Interviewer: How does an antibody grip a helical surface where leucine, methionine and tyrosine lie among polar and charged side chains?

Designer: It must cover the greasy parts while leaving polar groups a partner or access to water. Here that surface belongs to an AraC/XylS-type helix-turn-helix protein from Rhodanobacteraceae. All structures and outcomes come from computation, not experiment.

Interviewer: The target is: MPPAPHRAGEHGLTLTARSRVMRFIEQHLAERITLAELASAACMSRFHFARMFRVSFGQSPMEYVLTAKVDLAKQLLLAGSHSIAYVAAMLGFADQSHFTRSFRRVAGCSPRQYVAARNTHRRSA

The starting Fv, heavy chain (HC) and light chain (LC), is: VH: QVQLVQSGAEVKKPGASVKVSCRASGYDFEEDILHWVRQAPGQGLEWMGWSLARAGYANYTQKFQGRVTLTTDTSINTAYMELSRLRPDDTAVYYCARDPQDSGNLFAFGPWGQGTLVTVSS VL: QSVLTQPPSASGSPGQSVTISCTGTSNDVRAFNYVSWYQHHPGKAPKLMIYEDNKRLSGVPDRFSGSKSGNTASLTVSGLQAEDEADYYCNSALNISKLVFGGGTKLTVL

Predicted complex (target, then binder):
Amino acid sequence: MPPAPHRAGEHGLTLTARSRVMRFIEQHLAERITLAELASAACMSRFHFARMFRVSFGQSPMEYVLTAKVDLAKQLLLAGSHSIAYVAAMLGFADQSHFTRSFRRVAGCSPRQYVAARNTHRRSA
Amino acid sequence: QVQLVQSGAEVKKPGASVKVSCRASGYDFEEDILHWVRQAPGQGLEWMGWSLARAGYANYTQKFQGRVTLTTDTSINTAYMELSRLRPDDTAVYYCARDPQDSGNLFAFGPWGQGTLVTVSS
Amino acid sequence: QSVLTQPPSASGSPGQSVTISCTGTSNDVRAFNYVSWYQHHPGKAPKLMIYEDNKRLSGVPDRFSGSKSGNTASLTVSGLQAEDEADYYCNSALNISKLVFGGGTKLTVL
């Protein structure tokens, strides 16, 4: 009997490509990141990269980046009494409105709502 | 009281790596940002990066990307800074510093560890 | 290189006031880029004095004050004392990956 065929195109990112992309995201998280830049870090075309990234991570590259920014924003908002505008600026968002829309899309609530719901985490008196 | 106690002085050859430890006490290590700053002889202070143990985040200045690794071991409240491919101009005193999140100030440095001298010479 | 410019030295006599400037050279020092100030005596760890432009850390004498206007932050030390002789550094976070110290100012008490 012939050996079973391998499934083509469903390998995901190699360990090397994954490592390069994660390093690029870590290095540039406070900046605007483009799909082209991530694909270049993986040494792939944009289309092939986006497919292989989704196989490896279960989401698009740009969704992953936005989620990473918002997850860090949550930690910064919990960490102190800093304004929402300050956190947005520190993470490289163009303005607070852009940050609020992006945060709501990922977190399901506004940054202001998030802070209000979590006000006992890190803050005392 | 908050204390940051760093490992002792090290002498390294060019091309080697060094791993400096910073043991924290007197605060919730997992909840605060910890910075690494160095000062070469006759030079000013230079920020290297920070880590946040709770979330596993680390950020580095562009100069040190690819050479510096910041890790934490929360079981012993200890942070580590590893610098690889050492050069003679990496000779410096290396400090860890707490970012006191509960003071309302983000990205400020204090209190500081006592410093660790790393000498890189052939 | 540093994007925050400080004078390399400053001096004053006991009892006088000295102001040390910290000016953005390639990026603005704006309302959202809080400035902090550090005192560094050689052989010791640096010490945080001022945060968020003008807030004094608990235990820092009130003769130390900070301010910011436009691109320039200032540290003023009034009533100079001999122990104030040290290096002084400003710092600002331009984003989460770009925290920058000024070049430092050696303050001499005459």

Numbering is sequential along each chain, and the template is the best design so far. What do HC L52Q and A58R, in CDR-H2, do?

Designer: They are strongly disfavored by the calculation. In the template, HC Leu52 packs against target Gln75 and HC Ala58 grazes target Glu26. Glutamine and arginine could offer polar partners, but the design has no reliable pose to explain the loss.

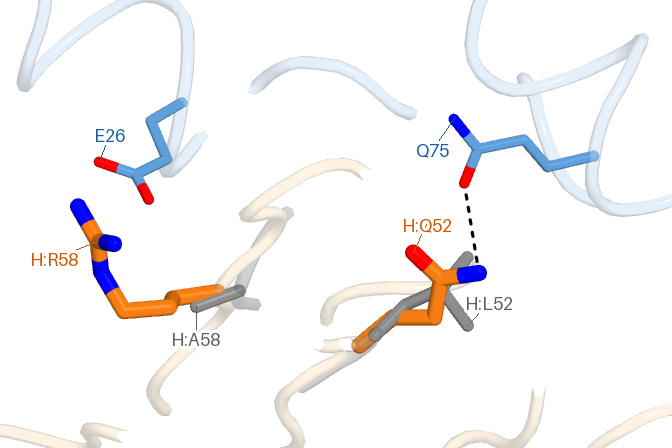
HC L52Q and A58R near target Glu26 and Gln75, with old side chains gray, new ones orange and target residues blue. Dashes in these pictures mark polar contacts in a single prediction; the text goes by what most predictions agree on, which may be fewer bonds.

Interviewer: And HC L106Y in CDR-H3, with LC L94I and I96F in CDR-L3?

Designer: That is a much poorer predicted binder, without a dependable pose. HC Leu106 normally lies against target His82 and Tyr86. LC Leu94 only brushes target Met90, while LC Ile96 covers target Ala30, Met90 and Leu91. The larger rings may crowd these spots.

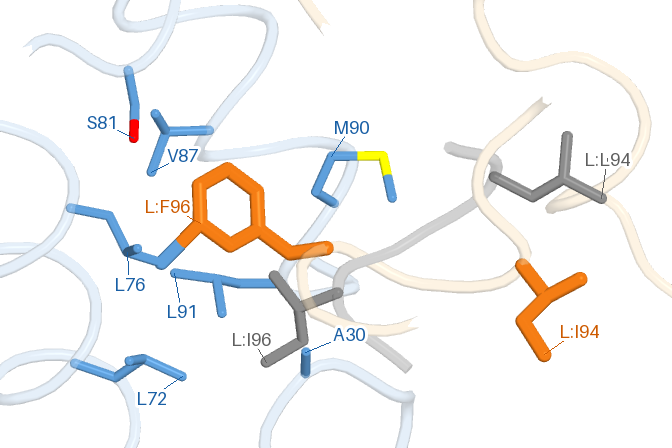
LC I96F and L94I near target Ala30, Met90 and Leu91.

Interviewer: What about HC N105Y and F107N, both in CDR-H3?

Designer: The modelled interface deteriorates sharply, and docking becomes uncertain. HC Asn105 hardly reaches target His82, but HC Phe107 rests on target Met90. A small amide is plausibly a poor replacement for a ring against methionine.

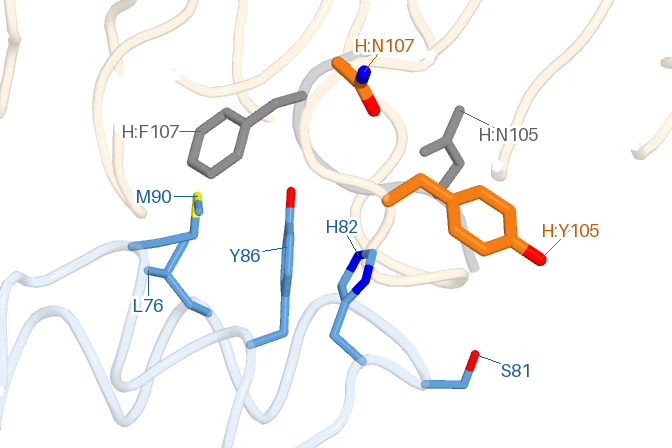
HC N105Y and F107N laid onto the template pose, near target His82, Tyr86 and Met90.

Interviewer: Suppose HC F107V is paired with R54Y in CDR-H2?

Designer: The pair is predicted to be very harmful. It removes the arginine that hydrogen-bonds to target Gln75 and shortens the side chain meeting target Met90. Either could matter, and no convincing pose emerges.

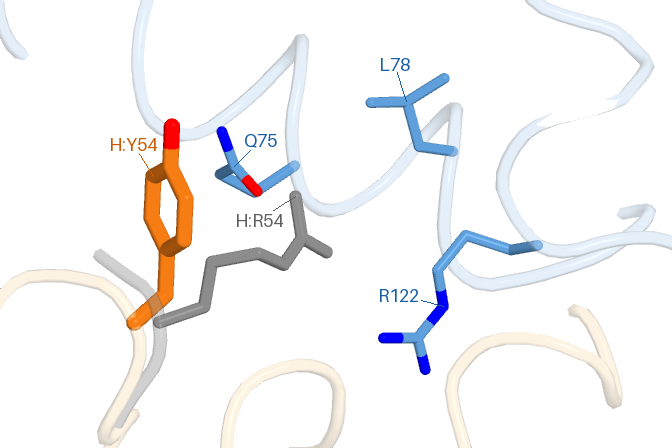
HC R54Y laid onto the template pose, near target Gln75, Leu78 and Arg122.

Interviewer: How do HC N105L and F107R fare with LC F32Y in CDR-L1?

Designer: They are disfavored, again with no trustworthy pose. Arginine would bring charge to target Met90, and tyrosine adds a hydroxyl to the LC ring that packs on target Ala85. Their effects cannot be separated from the leucine's.

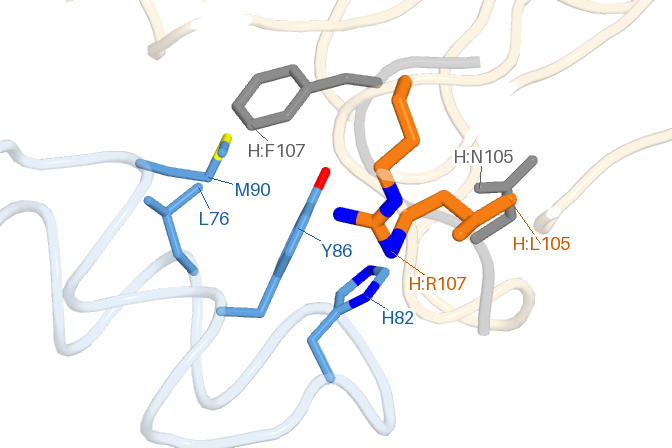
HC F107R and N105L laid onto the template pose, near target His82, Tyr86 and Met90.

Interviewer: What happens with HC I33L in CDR-H1 and LC N33H in CDR-L1?

Designer: The modelled interface improves, and this becomes the template. HC Ile33 only skims target Leu76, whereas leucine packs against it. LC Asn33 scarcely meets target Met90, whereas histidine lies against both Met90 and Tyr86. HC Leu106 also gains target Ala79. Fuller coverage of the hydrophobic surface probably helps, though neither substitution is isolated.

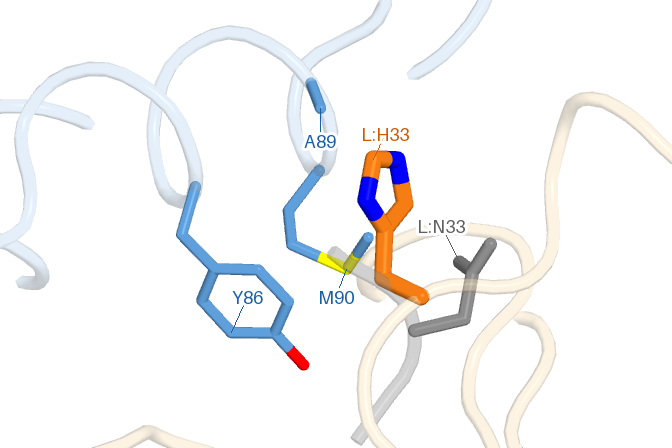
LC N33H beside target Tyr86, Ala89 and Met90.

Interviewer: Next, HC E31K and D32Y in CDR-H1, with HC R54N?

Designer: This is a better predicted binder, so all three carry forward. The contacts do not explain why. HC Glu31 gives up a salt bridge to target Arg122, and lysine merely brushes target Ala79 and Gly80. HC Tyr32 finds no steady partner, and HC Trp50 loses target Leu76. HC Asn54 does preserve the hydrogen bond to target Gln75.

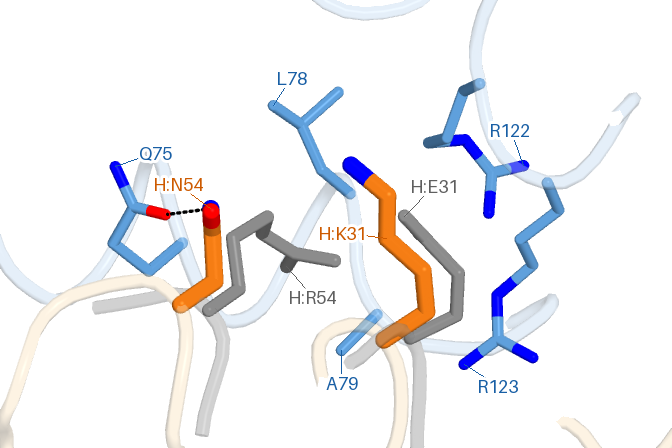
HC E31K and R54N near target Gln75, Ala79 and Arg122.

Interviewer: And HC G104N in CDR-H3, with LC L99V in CDR-L3?

Designer: The calculation favors them, and both join the template. HC position 104 has a backbone hydrogen bond with target Ser81 before and after, while LC position 99 has no lasting target contact. HC Leu106 gains packing on target Tyr86, so the benefit may come indirectly through loop shape.

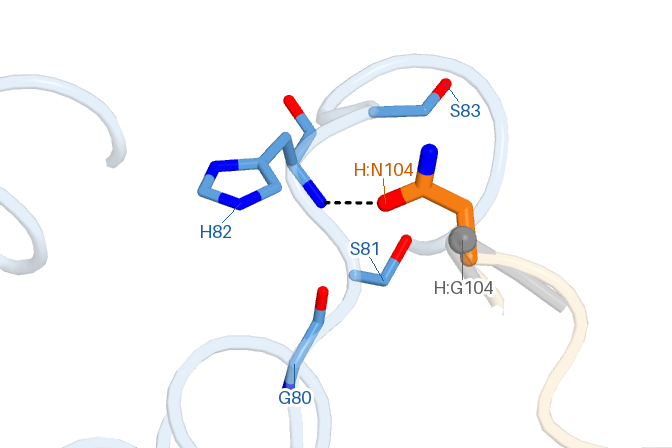
HC G104N beside target Gly80, Ser81, His82 and Ser83.

Interviewer: What of HC Y32H and L106I, with LC Y34A in CDR-L1?

Designer: The modelled interface deteriorates badly. HC Tyr32 packs on target Arg123 in this template, and histidine loses that. HC Ile106 touches target His82 and Tyr86 but lacks leucine's packing on Leu76 and backbone hydrogen bond to Tyr86. LC Ala34 cannot reach target Tyr86 as tyrosine does, and LC Asn95 loses target Met90. Uncovering this patch is a likely cost.

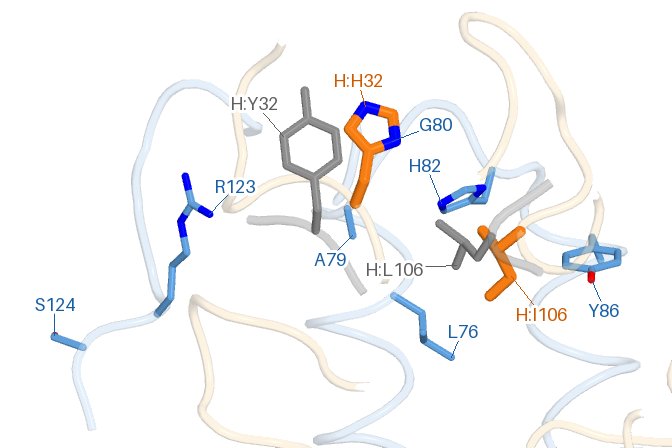
HC L106I and Y32H near target Leu76, Tyr86 and Arg123.

Interviewer: How about HC D99Y, N104G and F107L, all in CDR-H3?

Designer: They are heavily disfavored, leaving no credible pose. Earlier templates tolerate the glycine, so suspicion falls more on the bulky tyrosine, where aspartate grazes target Arg123, or on losing the ring that covers target Tyr86 and Met90.

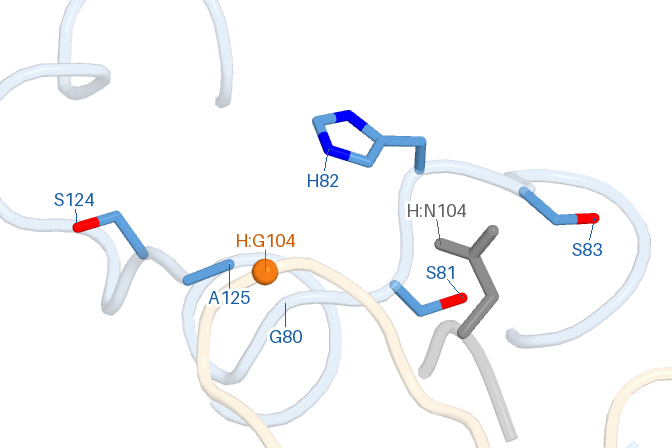
HC N104G laid onto the template pose, near target Gly80, Ser81 and His82.

Interviewer: And HC D99V with F107D?

Designer: The predicted effect is harmful. HC Asp107 hydrogen-bonds to target Tyr86, but the ring's packing on Tyr86 and Met90 disappears. HC Val99 makes no steady contact, HC Tyr57 loses target Gln75, and LC Ile96 loses target Ala30. The new polar bond apparently cannot repay the lost packing.

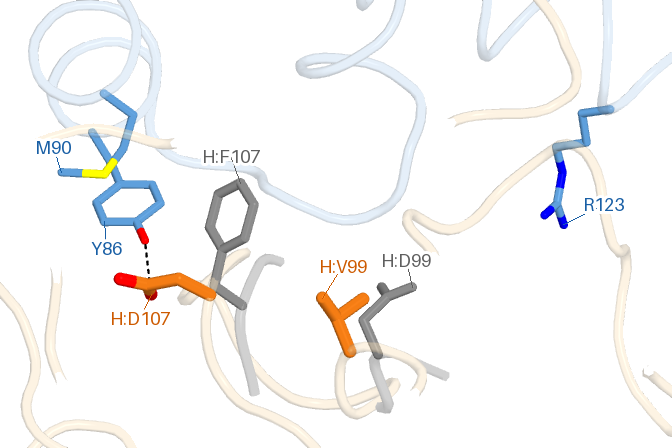
HC F107D and D99V near target Tyr86, Met90 and Arg123.

Interviewer: What follows from HC P100L and L106F in CDR-H3, plus LC N95E in CDR-L3?

Designer: A far poorer predicted binder, with its placement unresolved. HC Pro100 has no stable target contact but may brace the loop. Phenylalanine could crowd HC Leu106's place against target Leu76 and Tyr86, and glutamate puts charge where LC Asn95 meets target Ala30 and Met90.

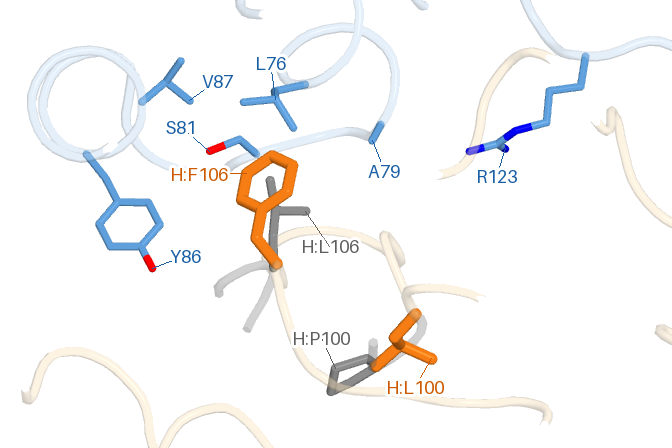
HC L106F and P100L near target Leu76, Tyr86 and Arg123.

Interviewer: Then HC E30A in CDR-H1, HC G56N in CDR-H2 and LC L94I?

Designer: Together they are predicted to be helpful and enter the template. Neither HC position holds the target before or after, and LC position 94 still just skims target Ala89 and Met90. Their neighbors shift, however. HC Tyr57 gains a hydrogen bond to the backbone of target Glu26, and HC Tyr32 packs on target Ala79. HC Asn54 and Tyr57 let go of target Gln75, and HC Lys31 approaches the like-charged target Arg122. Any explanation seems indirect.

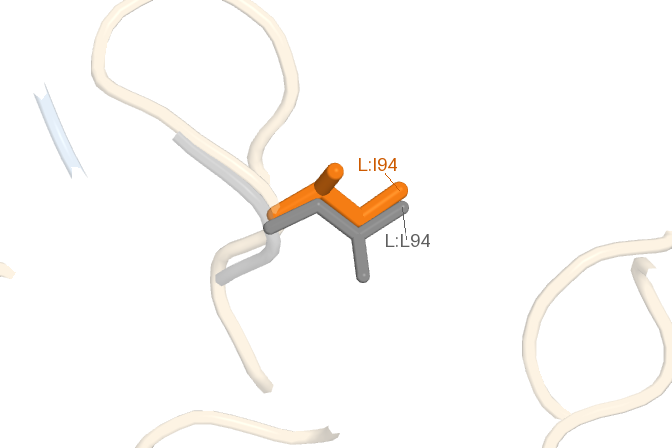
LC L94I, with no target residue close enough to be drawn.

Interviewer: What about HC Q101E, N105D and G110D in CDR-H3?

Designer: The calculation strongly disfavors them and settles on no firm pose. Of the original residues, only HC Asn105 engages the target, hydrogen-bonding to Tyr86. The added negative charges, or the loss of glycine's flexibility, may disturb the loop.

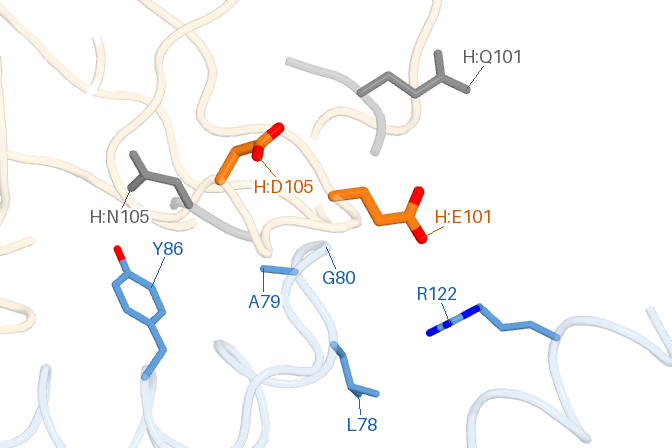
HC N105D and Q101E laid onto the template pose, near target Ala79, Tyr86 and Arg122.

Interviewer: And HC N105D with D28N in CDR-H1?

Designer: That is predicted to be harmless but no real gain, so the template stays. Aspartate, like asparagine, can accept a hydrogen bond, and the link to target Tyr86 survives. HC position 28 remains without a partner, while HC Asn104 loses its backbone bond to target Ser81.

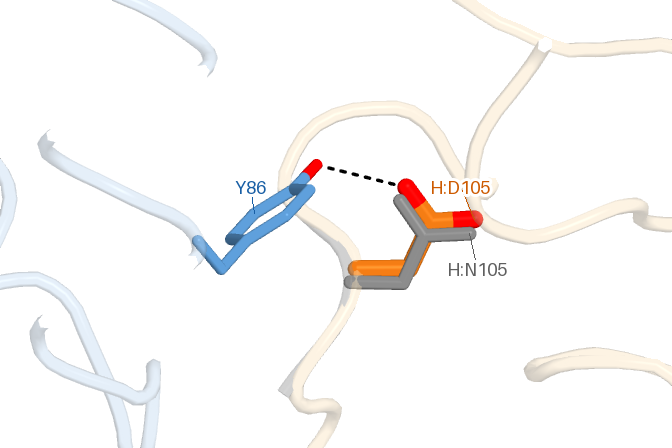
HC N105D beside target Tyr86.

Interviewer: What if HC Q101E and N105D come with LC V29G in CDR-L1?

Designer: The modelled interface deteriorates. HC Asp105 retains target Tyr86, and the other substituted positions have no steady contact either way. HC Asn104 and Leu106 pick up target His82, and HC Asn54 regains target Gln75. But HC Tyr32 loses target Ala79, HC Ala55 loses target Gln75, and HC Tyr57 loses its bond to target Glu26. Since aspartate is tolerated in the previous design, the other substitutions are likelier causes.

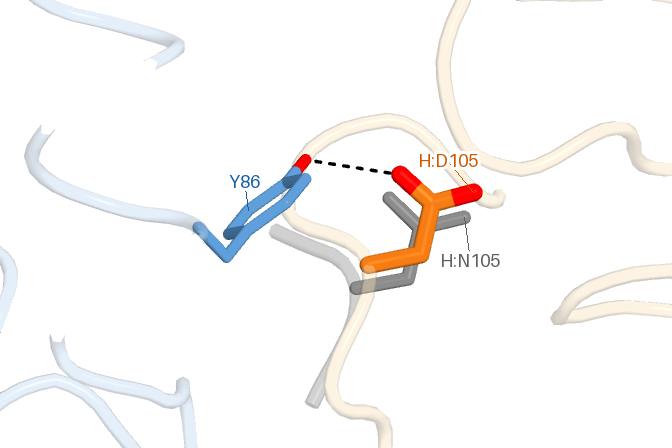
HC N105D and target Tyr86.

Interviewer: And HC K31E, with L52Q and Y57I in CDR-H2?

Designer: The result is a poorer predicted binder, despite new polar contacts. HC Glu31 forms a salt bridge with target Arg118 in place of lysine's packing on Leu78 and Arg122. HC Gln52 hydrogen-bonds to target Gln75, where leucine packs. HC Ile57 touches target Gln75 but gives up tyrosine's packing on Glu26, Leu29 and Leu72 and its bond to the Glu26 backbone. The lost coverage probably outweighs the gains.

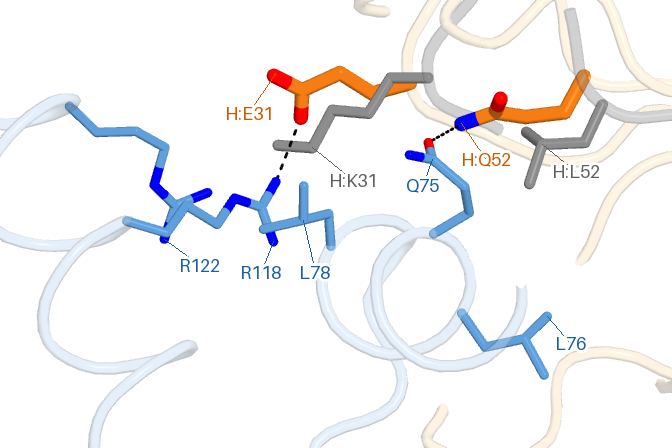
HC K31E and L52Q near target Gln75, Leu78, Arg118 and Arg122.

Interviewer: Which design comes out best overall?

Designer: The template carrying HC E30A, E31K, D32Y, I33L, R54N, G56N and G104N, with LC N33H, L94I and L99V. It is a far better predicted binder than the start, with a confidently modelled interface.

Its sequence is: VH: QVQLVQSGAEVKKPGASVKVSCRASGYDFAKYLLHWVRQAPGQGLEWMGWSLANANYANYTQKFQGRVTLTTDTSINTAYMELSRLRPDDTAVYYCARDPQDSNNLFAFGPWGQGTLVTVSS VL: QSVLTQPPSASGSPGQSVTISCTGTSNDVRAFHYVSWYQHHPGKAPKLMIYEDNKRLSGVPDRFSGSKSGNTASLTVSGLQAEDEADYYCNSAINISKVVFGGGTKLTVL

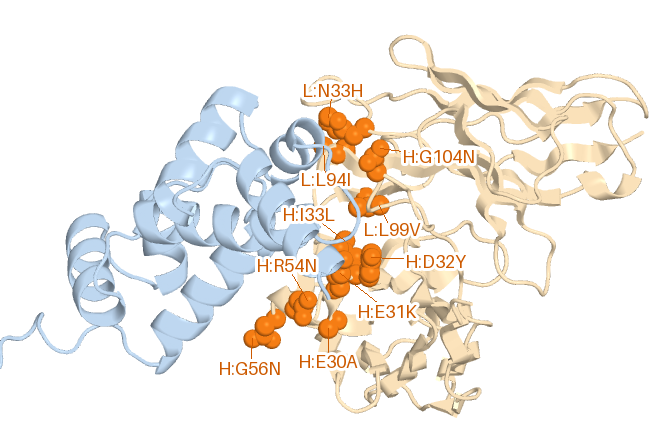
The whole final complex, with target pale blue, binder pale orange and side chains that differ from the start as orange spheres.

Interviewer: So what does this target want from a binder?

Designer: The predictions favor close packing over target Leu76, Tyr86 and Met90. That means leucine at HC 106, phenylalanine at HC 107, rings at LC 33 and 34, and LC Asn95 and Ile96 against target Ala30 and Met90, with Ile96 also bonding backbone to backbone with Met90. HC position 105 suits a small hydrogen-bonding partner for target Tyr86.

Alongside, they favor aromatic HC Trp50 and Tyr57 over target Leu72, and HC Leu52 against target Gln75. Hydrogen bonds from HC positions 57 to 60 hold target Glu26 and Gln27.

They argue against replacing HC Leu106 or Phe107, crowding CDR-H3 with acidic residues, or trading packing for a salt bridge or hydrogen bond. Because the substitutions come in groups, these preferences for individual positions remain inferences.